Q: The target is a possible uridine kinase, with this sequence: MDLGLILKWTEEKRKEQSLLIIGIDGCGGAGKSTLANKIKSNFSTVTIVHMDDFYLPSAKIVNENPTNKSIGADFDWKRLLKEVLNPISNGLEGRYKRYDWEKDSLVGSHIVPAGGIVIIEGVYATRQELARMYDLKIWVNCPRETRIKRGIARDGEAARDMWENNWMVAEDMYVESHKPHEFADFIIDGTNNEITNK

The starting design is a nanobody: QVQLVESGGGLVQAGGSLRLSCAASGFSVDDYHMAWFRRAPGKEREFVAAISPYPGRKFYTDSVKGRFTISRDHAKNTVSLQMNSLRPEDTAVYYCAAETWTEDEDEETYYWGQGTRVTVSA

Modelled complex:
């Protein structure tokens, strides 16, 4: 596990730049949130932005099989770029609304400072169109069997069809097409990161 | 003791709407994966909709997407199913369910209500 190397790199790079943008990518259930929180606990000025906050409301979801949709179609990566990544990379604060899963709408107003450490965490975070925006790209690897087990523990057995036949299918297409693990600076094993079900 | 009591079923014409309600006692609807299932005459029980604990992710079977909405009312400790654009094939007894998931993934337990009948006439 190379968490120590990531922490050391981050500490050294902060001496050189006032803003670090870290992408933590991986399939659902891989352990990305656990890693993001471990990094956050080691530094004083960290903002975490979750890809789940950029899911599309159901009215905007193209109701098609994921194999007939563009890569990561249900996540608004263009909004992430426009409202967070571009502003902070130009020294301006980011400002965005979060997708509220229960309300099925965008809510609130959230600020991302153009300083400190900004972590973009979630599947598709380091997709090819966004890759150039990151100072560090991390891929969290985890076997499919473990990921589905964690997904069902989080979302319930009723979610199995959505995980297996929609979300995980879309993620497999992403990995095959964009190969985010091949362009990552670090690959972390999410299997042995003790993930809490908070 | 855990109880789930459904209400709101009835007879409605195709294209119409109904709102089902499930009153929970003995637990908080915020802590459980809450779901609706249905059983049509002569068929097996099938999944309809579910909502997870916080942050409240929602899941639907394909045949109801865009027509049905599951929601929770935290103050009343209820789960609801808003059913719009009803079709004759939605005719079924609808059951509220609470899914528990132990740390031991080999076991899944549902608490079930008694059901409420929905009939959609052509």
């Amino acid at each position: 596990m190379d968490l120590g190397l990531i922490l050391k790199w981050t500490e050294e790079k902060r001496k050189e730049q006032s803003l670090l943008i870290i992408g933590i990518d991986g399939c659902g259930g891989a352990g990305k949130s656990t890693l993001a929180n471990k990094i956050k606990s080691n530094f004083s000025t960290v903002t975490i932005v979750h890809m789940d906050d950029f899911y599309l409301p159901s009215a905007k979801i193209v109701n098609e099989n994921p194999t007939n949709k563009s890569i990561g179609a249900d996540f608004d990566w263009k909004r992430l770029l426009k409202e967070v990544l571009n502003p902070i990379s130009n020294g301006l604060e980011g400002r965005y609304k979060r997708y509220d899963w229960e309300k099925d709408s965008l809510v609130g107003s959230h600020i991302v400072p153009a300083g400190g450490i900004v972590i973009i965490e979630g599947v598709y975070a380091t997709r090819q169109e966004l890759a150039r925006m990151y100072d560090l790209k991390i891929w969290v690897n985890c076997p499919r069997e473990t990921r589905i087990k964690r997904g069902i523990a989080r979302d319930g057995e009723a979610a199995r069809d959505m995980w297996e036949n929609n979300w995980m299918v879309a993620e497999d297409m992403y990995v095959e097409s964009h190969k985010p693990h091949e362009f990552a600076d670090f690959i972390i094993d999410g299997t042995n990161n003790e993930i809490t079900n908070k | 003791q855990v109880q789930l009591v459904e209400s709101g079923g009835g007879l409605v014409q195709a294209g119409g709407s109904l709102r089902l309600s499930c009153a929970a006692s003995g637990f908080s609807v915020d802590d459980y994966h809450m779901a609706w299932f249905r059983r049509a005459p002569g068929k097996e029980r099938e999944f309809v909709a579910a909502i997870s604990p916080y942050p409240g992710r929602k899941f639907y079977t394909d045949s109801v997407k865009g027509r049905f909405t599951i929601s929770r009312d935290h103050a009343k400790n209820t789960v609801s199913l808003q059913m719009n654009s009803l079709r004759p094939e939605d005719t079924a007894v609808y059951y509220c369910a609470a899914e528990t998931w132990t740390e031991d993934e080999d076991e899944e337990t549902y608490y079930w209500g008694q059901g409420t009948r929905v009939t959609v006439s052509a």

How does it sit on the target?

A: Every complex here is a model, and every binding outcome is a prediction rather than a measurement. Residues are numbered sequentially along each chain.

The binder leans heavily on CDR2. Its Arg57 forms salt bridges with target Asp52 and Asp155, and its Phe59 lies against target Asp155, Ala159, Met162 and Trp167. Binder Pro55, Gly56 and Lys58 hydrogen-bond to the backbone of target Glu102, a loop residue that also pairs with framework Arg72. His33 in CDR1 bonds to the backbone of target Arg154 and Gly156, while CDR3 meets target Ile152, Ala153 and Glu157.

Q: What does Glu108→Pro in CDR3 do?

A: The predicted effect is positive, and this variant becomes the working design. Binder Glu108 rests against target Glu157, putting two negative charges close together. Proline keeps the contact without the charge, so relief of repulsion is a likely reason.

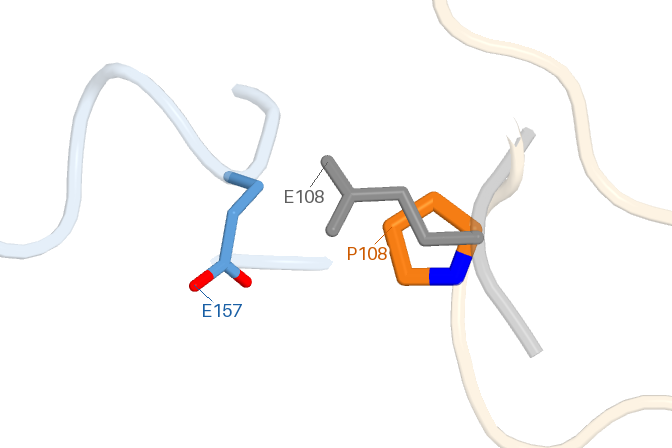
Glu108→Pro beside target Glu157, with the old side chain in gray, the new one in orange and the target in blue. In every panel, a dashed line is a polar contact in that particular model; the text goes by what most predictions agree on, which may be fewer bonds.

Q: And Pro108→Asn at the same position?

A: It is predicted to be harmless but no help, so proline stays. Asparagine only grazes target Glu157. It is also uncharged, which fits the idea that losing the acid matters more than close packing.

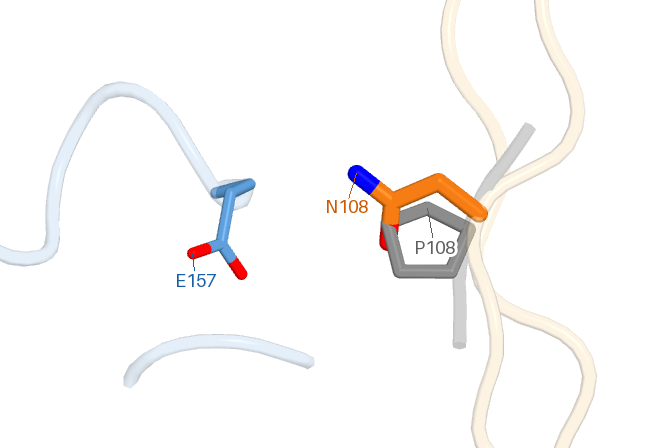
Pro108→Asn beside target Glu157.

Q: How does Glu99→Asp, also in CDR3, fare?

A: The predicted effect is neutral, and the swap is not kept. Binder Glu99 lies against target Gly156 and Glu157 and hydrogen-bonds to the latter's backbone. The shorter aspartate hardly reaches either, while binder Pro55 picks up a backbone bond to target Glu102. Glu99's own bond seems dispensable.

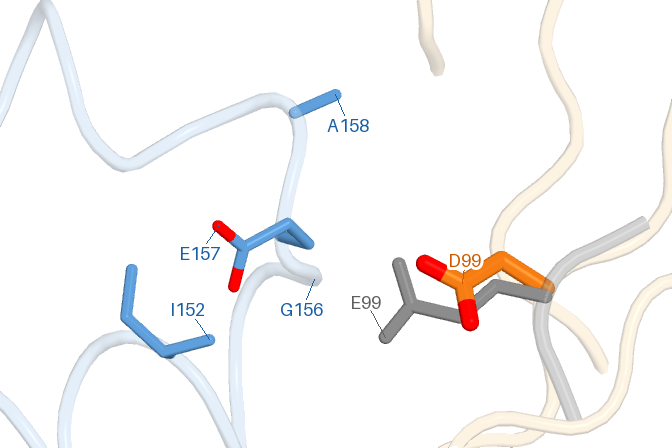
Glu99→Asp with target Ile152, Gly156, Glu157 and Ala158.

Q: What about Glu99→Arg?

A: This variant underperforms severely in silico. A positive charge near target Glu157 might look attractive, but Glu99's hydrogen bond is to that residue's backbone, and with arginine the binder cannot be placed reliably. The extra length or reversed charge may be responsible, though there are no dependable contacts to check.

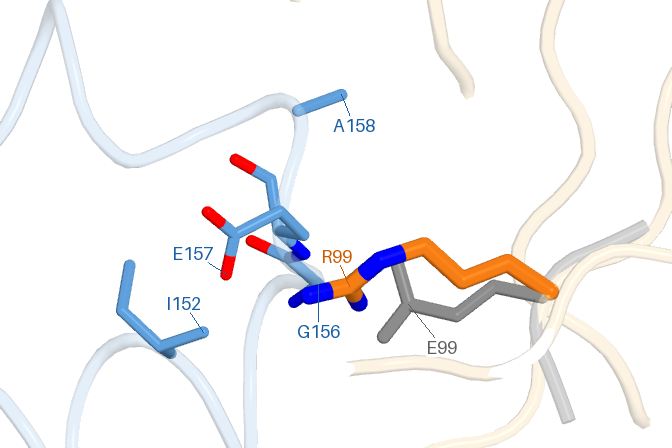
Glu99→Arg laid onto the earlier design's pose, with target Ile152, Gly156, Glu157 and Ala158.

Q: What happens with Phe59→Ile in CDR2?

A: The swap is predicted to be very harmful. Phenylalanine spreads its ring over a largely nonpolar patch that includes target Ala159, Met162 and Trp167. The isoleucine variant has no trustworthy pose, perhaps because a smaller, branched side chain cannot cover that surface.

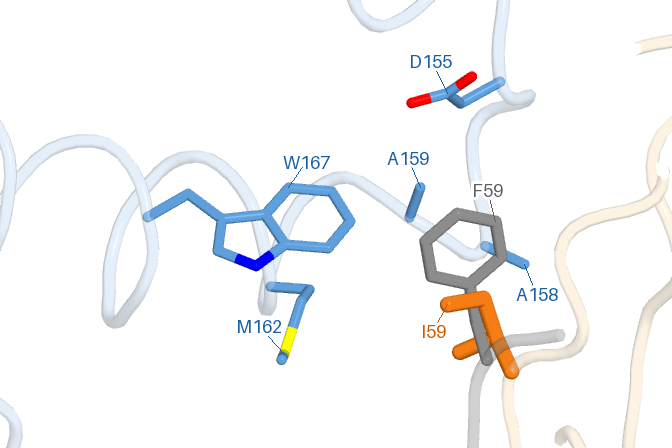
Phe59→Ile with target Asp155, Ala158, Ala159, Met162 and Trp167.

Q: And Ala50→Ile, also in CDR2?

A: Its predicted effect is strongly negative. Alanine just brushes target Ala158, whereas isoleucine presses against it, and binder Trp101 gains contact with target Ala153. These added contacts don't explain the loss, although the site may have too little room for the bulk.

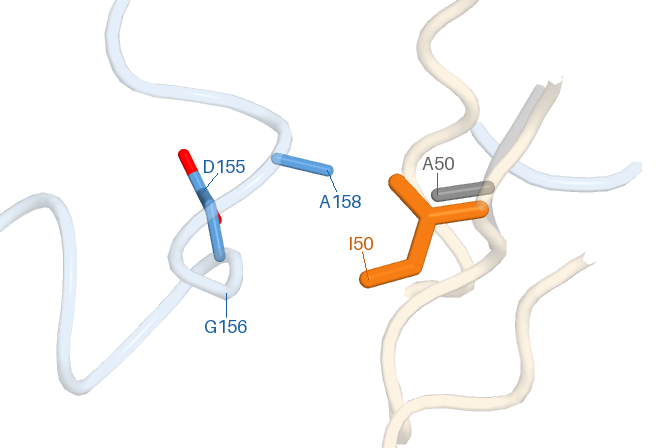
Ala50→Ile with target Asp155, Gly156 and Ala158.

Q: What does Tyr110→Lys in CDR3 do?

A: It performs about level with the working design in silico, so tyrosine stays. Tyr110 only skims target Glu157, and lysine makes no lasting contact. Binder Trp101 gains packing on target Ala153, while binder Glu99 loses its packing on Gly156 and Glu157. Position 110 appears peripheral.

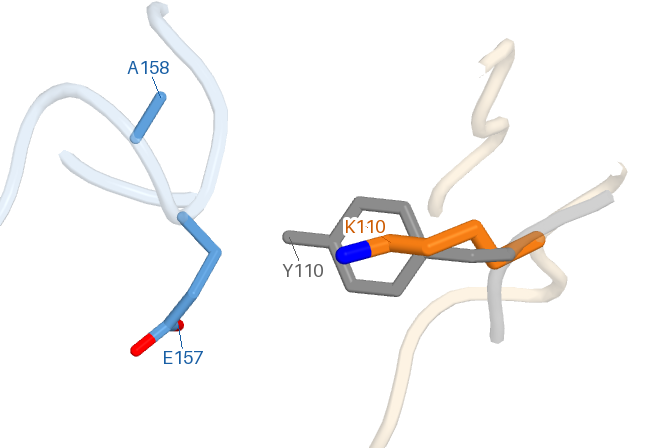
Tyr110→Lys with target Glu157 and Ala158.

Q: How about Pro53→Ser in CDR2?

A: This variant outperforms by a wide margin in silico and becomes the working design, carrying Ser53 and Pro108. Neither proline nor serine has a steady contact with the target. Elsewhere, however, binder His33 gains a hydrogen bond to the backbone of target Ala153, and binder Arg57 settles against target Asp155. Proline restricts backbone shape, so removing it may let the surrounding residues seat better.

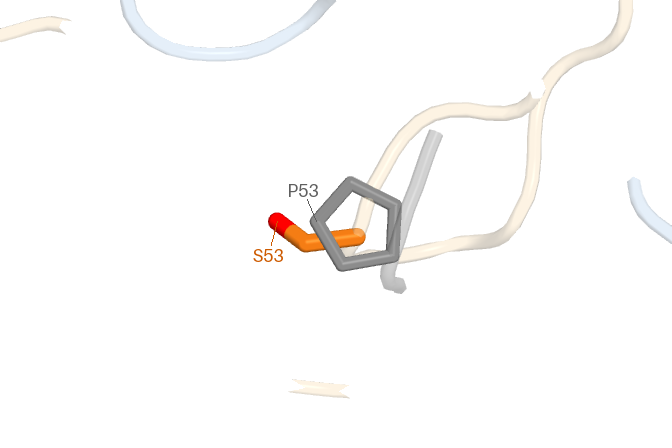
Pro53→Ser, with no target residue close enough to be drawn.

Q: What does Pro108→Asn do on this background?

A: Here it is predicted to be harmful, and proline stays. Asparagine sits more closely against target Glu157 than proline now does, and binder Asp106 gains contact with target Lys149, so the contacts don't account for the decline. A swap that is neutral in one design can be costly in a close relative.

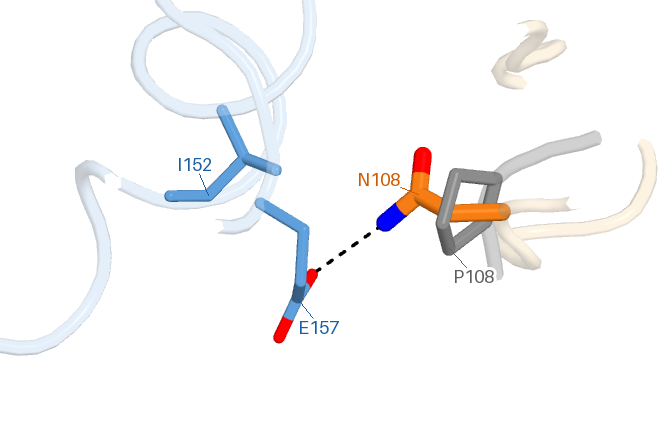
Pro108→Asn with target Ile152 and Glu157.

Q: And Arg57→Trp in CDR2?

A: The predicted effect is negative. Tryptophan touches target Trp101, Asp155, Ala159, Met162 and Trp167, but gives up the salt bridges to Asp52 and Asp155. Binder Phe59 loses contact with target Asp155 and Met162, and binder Gly56 loses its backbone bond to target Glu102. The large ring seems to compete for Phe59's surface while leaving two acids without their partner.

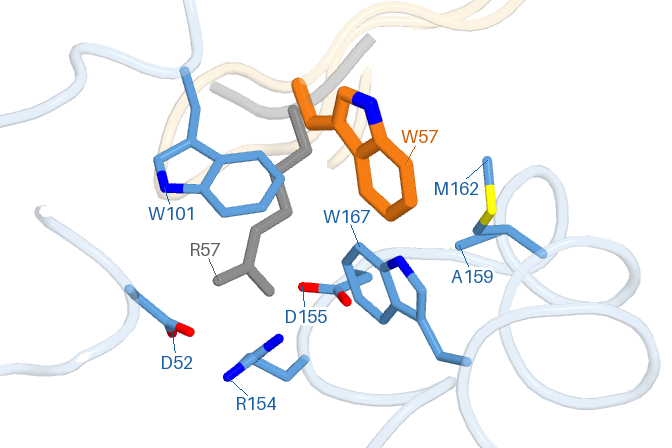
Arg57→Trp with target Asp52, Trp101, Arg154, Asp155, Ala159, Met162 and Trp167.

Q: How does Ser52→Thr, in the same loop, fare?

A: It underperforms in silico. Both side chains rest on target Asp155, but binder His33 loses its bond to target Ala153, and binder Arg57 its packing on Asp155. Those are the very contacts that arrive with Ser53, suggesting that the extra methyl group disturbs that fit.

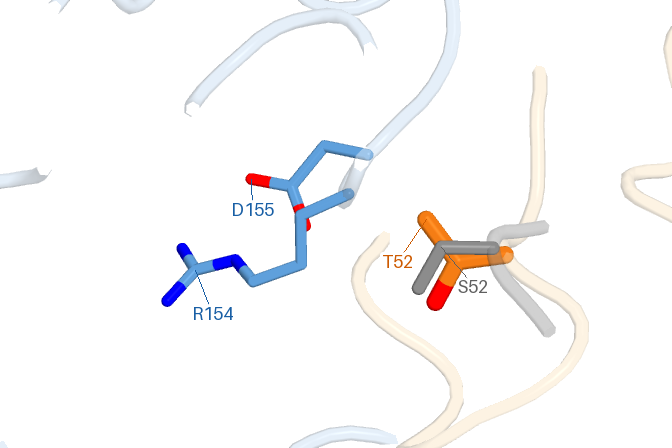
Ser52→Thr with target Arg154 and Asp155.

Q: What about Gly56→Pro, further along CDR2?

A: That swap is predicted to be harmful. Glycine makes a backbone-to-backbone hydrogen bond with target Glu102, while proline, which has no amide hydrogen, merely leans on it. Binder Pro55 trades contact with target Trp101 for Arg154, and binder Ser52 gains a bond to the backbone of target Asp155. The lost bond or a stiffer turn probably outweighs those gains.

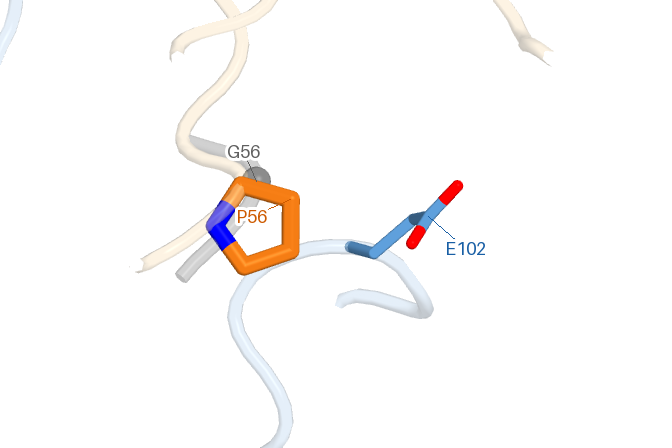
Gly56→Pro beside target Glu102.

Q: What happens with Trp101→Leu in the binder's CDR3?

A: The prediction is essentially unchanged, and tryptophan stays. Its ring covers target Ile152, Ala153, Gly156 and Glu157, whereas leucine holds no stable contact. Packing that looks extensive apparently contributes little here.

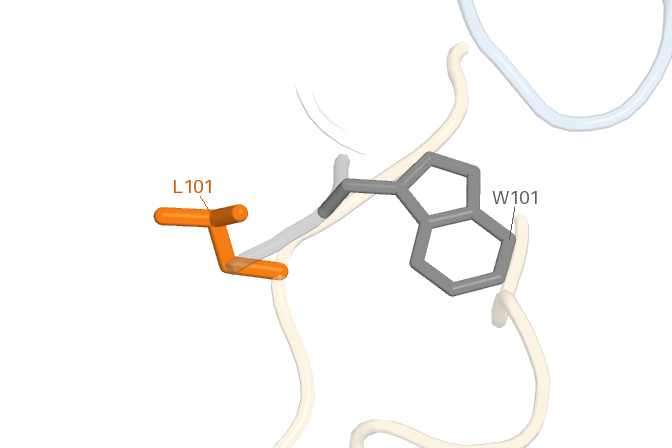
Binder Trp101→Leu, with the old binder laid onto the new pose and no target residue close enough to be drawn.

Q: And Arg57→Asn, back in CDR2?

A: The variant underperforms the working design in silico. Asparagine still touches target Trp101 but forms neither salt bridge. Binder Gly56 also loses its bond to target Glu102, and binder Phe59 its contact with target Trp167. Since large and small neutral replacements both fall short, arginine's charge probably matters.

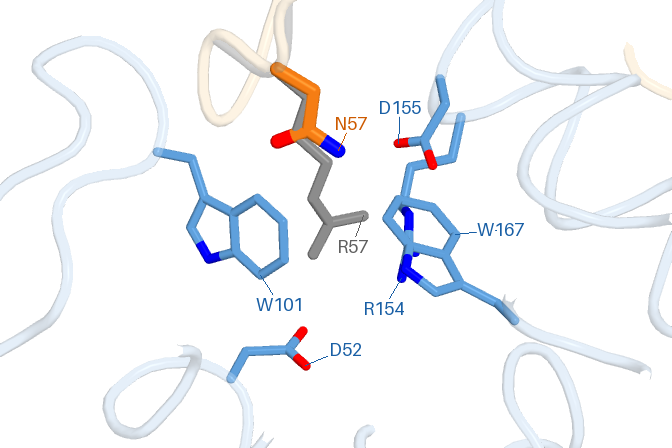
Arg57→Asn with target Asp52, Trp101, Arg154, Asp155 and Trp167.

Q: What does Phe59→Leu do?

A: The predicted effect is sharply negative. Leucine keeps target Ala158 and Ala159 but loses Asp155, Met162 and Trp167, although binder Arg57 gains contact with Trp167. Taken with isoleucine, this suggests that being hydrophobic is not enough, and that the patch needs the reach and flat face of a ring.

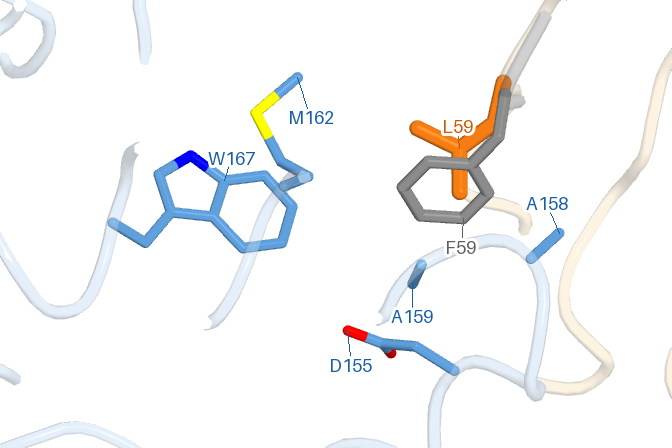
Phe59→Leu with target Asp155, Ala158, Ala159, Met162 and Trp167.

Q: How about Pro55→Lys in CDR2?

A: It is predicted to be helpful and joins the working design. Lysine keeps proline's contact with target Trp101, adds a salt bridge to target Asp52 and bonds backbone to backbone with target Glu102. Binder Ser52 gains a bond to the backbone of target Asp155, and binder Tyr54 meets target Arg154. In exchange, binder Gly56 loses its bond to Glu102, and Arg57 its packing on Asp155. The added charge pairing is a plausible source of the benefit.

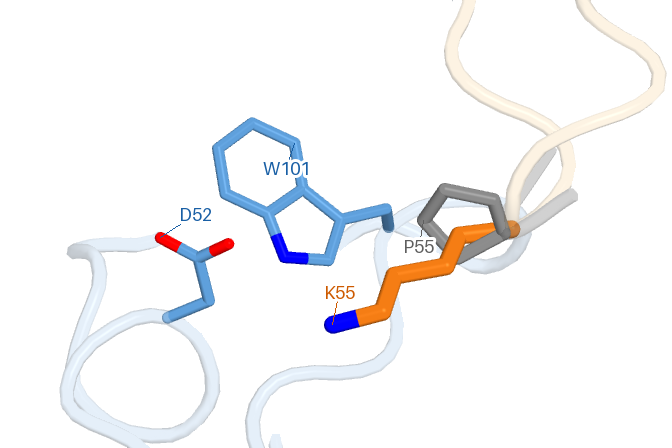
Pro55→Lys with target Asp52 and Trp101.

Q: Which design ranks highest overall?

A: The one carrying Pro53→Ser + Pro55→Lys + Glu108→Pro. It far outperforms the start in silico, and its interface is modelled with confidence. Its sequence is: QVQLVESGGGLVQAGGSLRLSCAASGFSVDDYHMAWFRRAPGKEREFVAAISSYKGRKFYTDSVKGRFTISRDHAKNTVSLQMNSLRPEDTAVYYCAAETWTEDEDEPTYYWGQGTRVTVSA

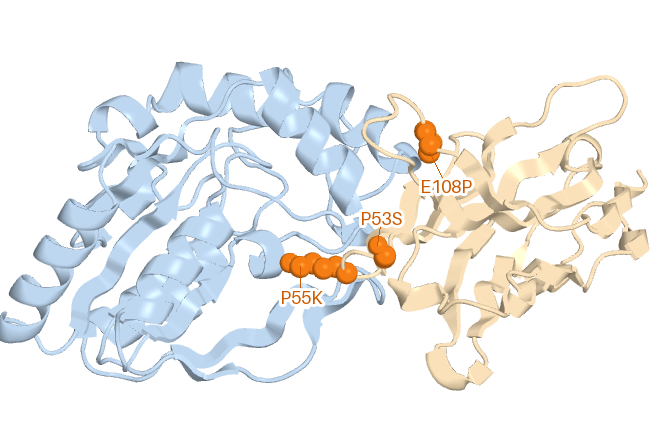
The whole final complex, with the target in pale blue, the binder in pale orange and the side chains that differ from the start as orange spheres.

Q: What does this target want from a binder?

A: The predictions favor an interface carried by CDR2. Long, positive side chains at binder positions 55 and 57 pair with target Asp52, with Arg57 also reaching Asp155, and an aromatic ring at 59 covers the helical patch around target Ala159 and Met162. The loop does best with serine at 52 and 53 and glycine at 56, its backbone bonded to target Glu102. In CDR3, an uncharged residue at 108, preferably proline, suits target Glu157, while positions 101 and 110 tolerate the swaps tried.

The predictions argue against an acid at binder position 108, arginine at 99, extra bulk at 50 or 52, proline at 53 or 56, a neutral residue at 57 and an aliphatic side chain in place of Phe59.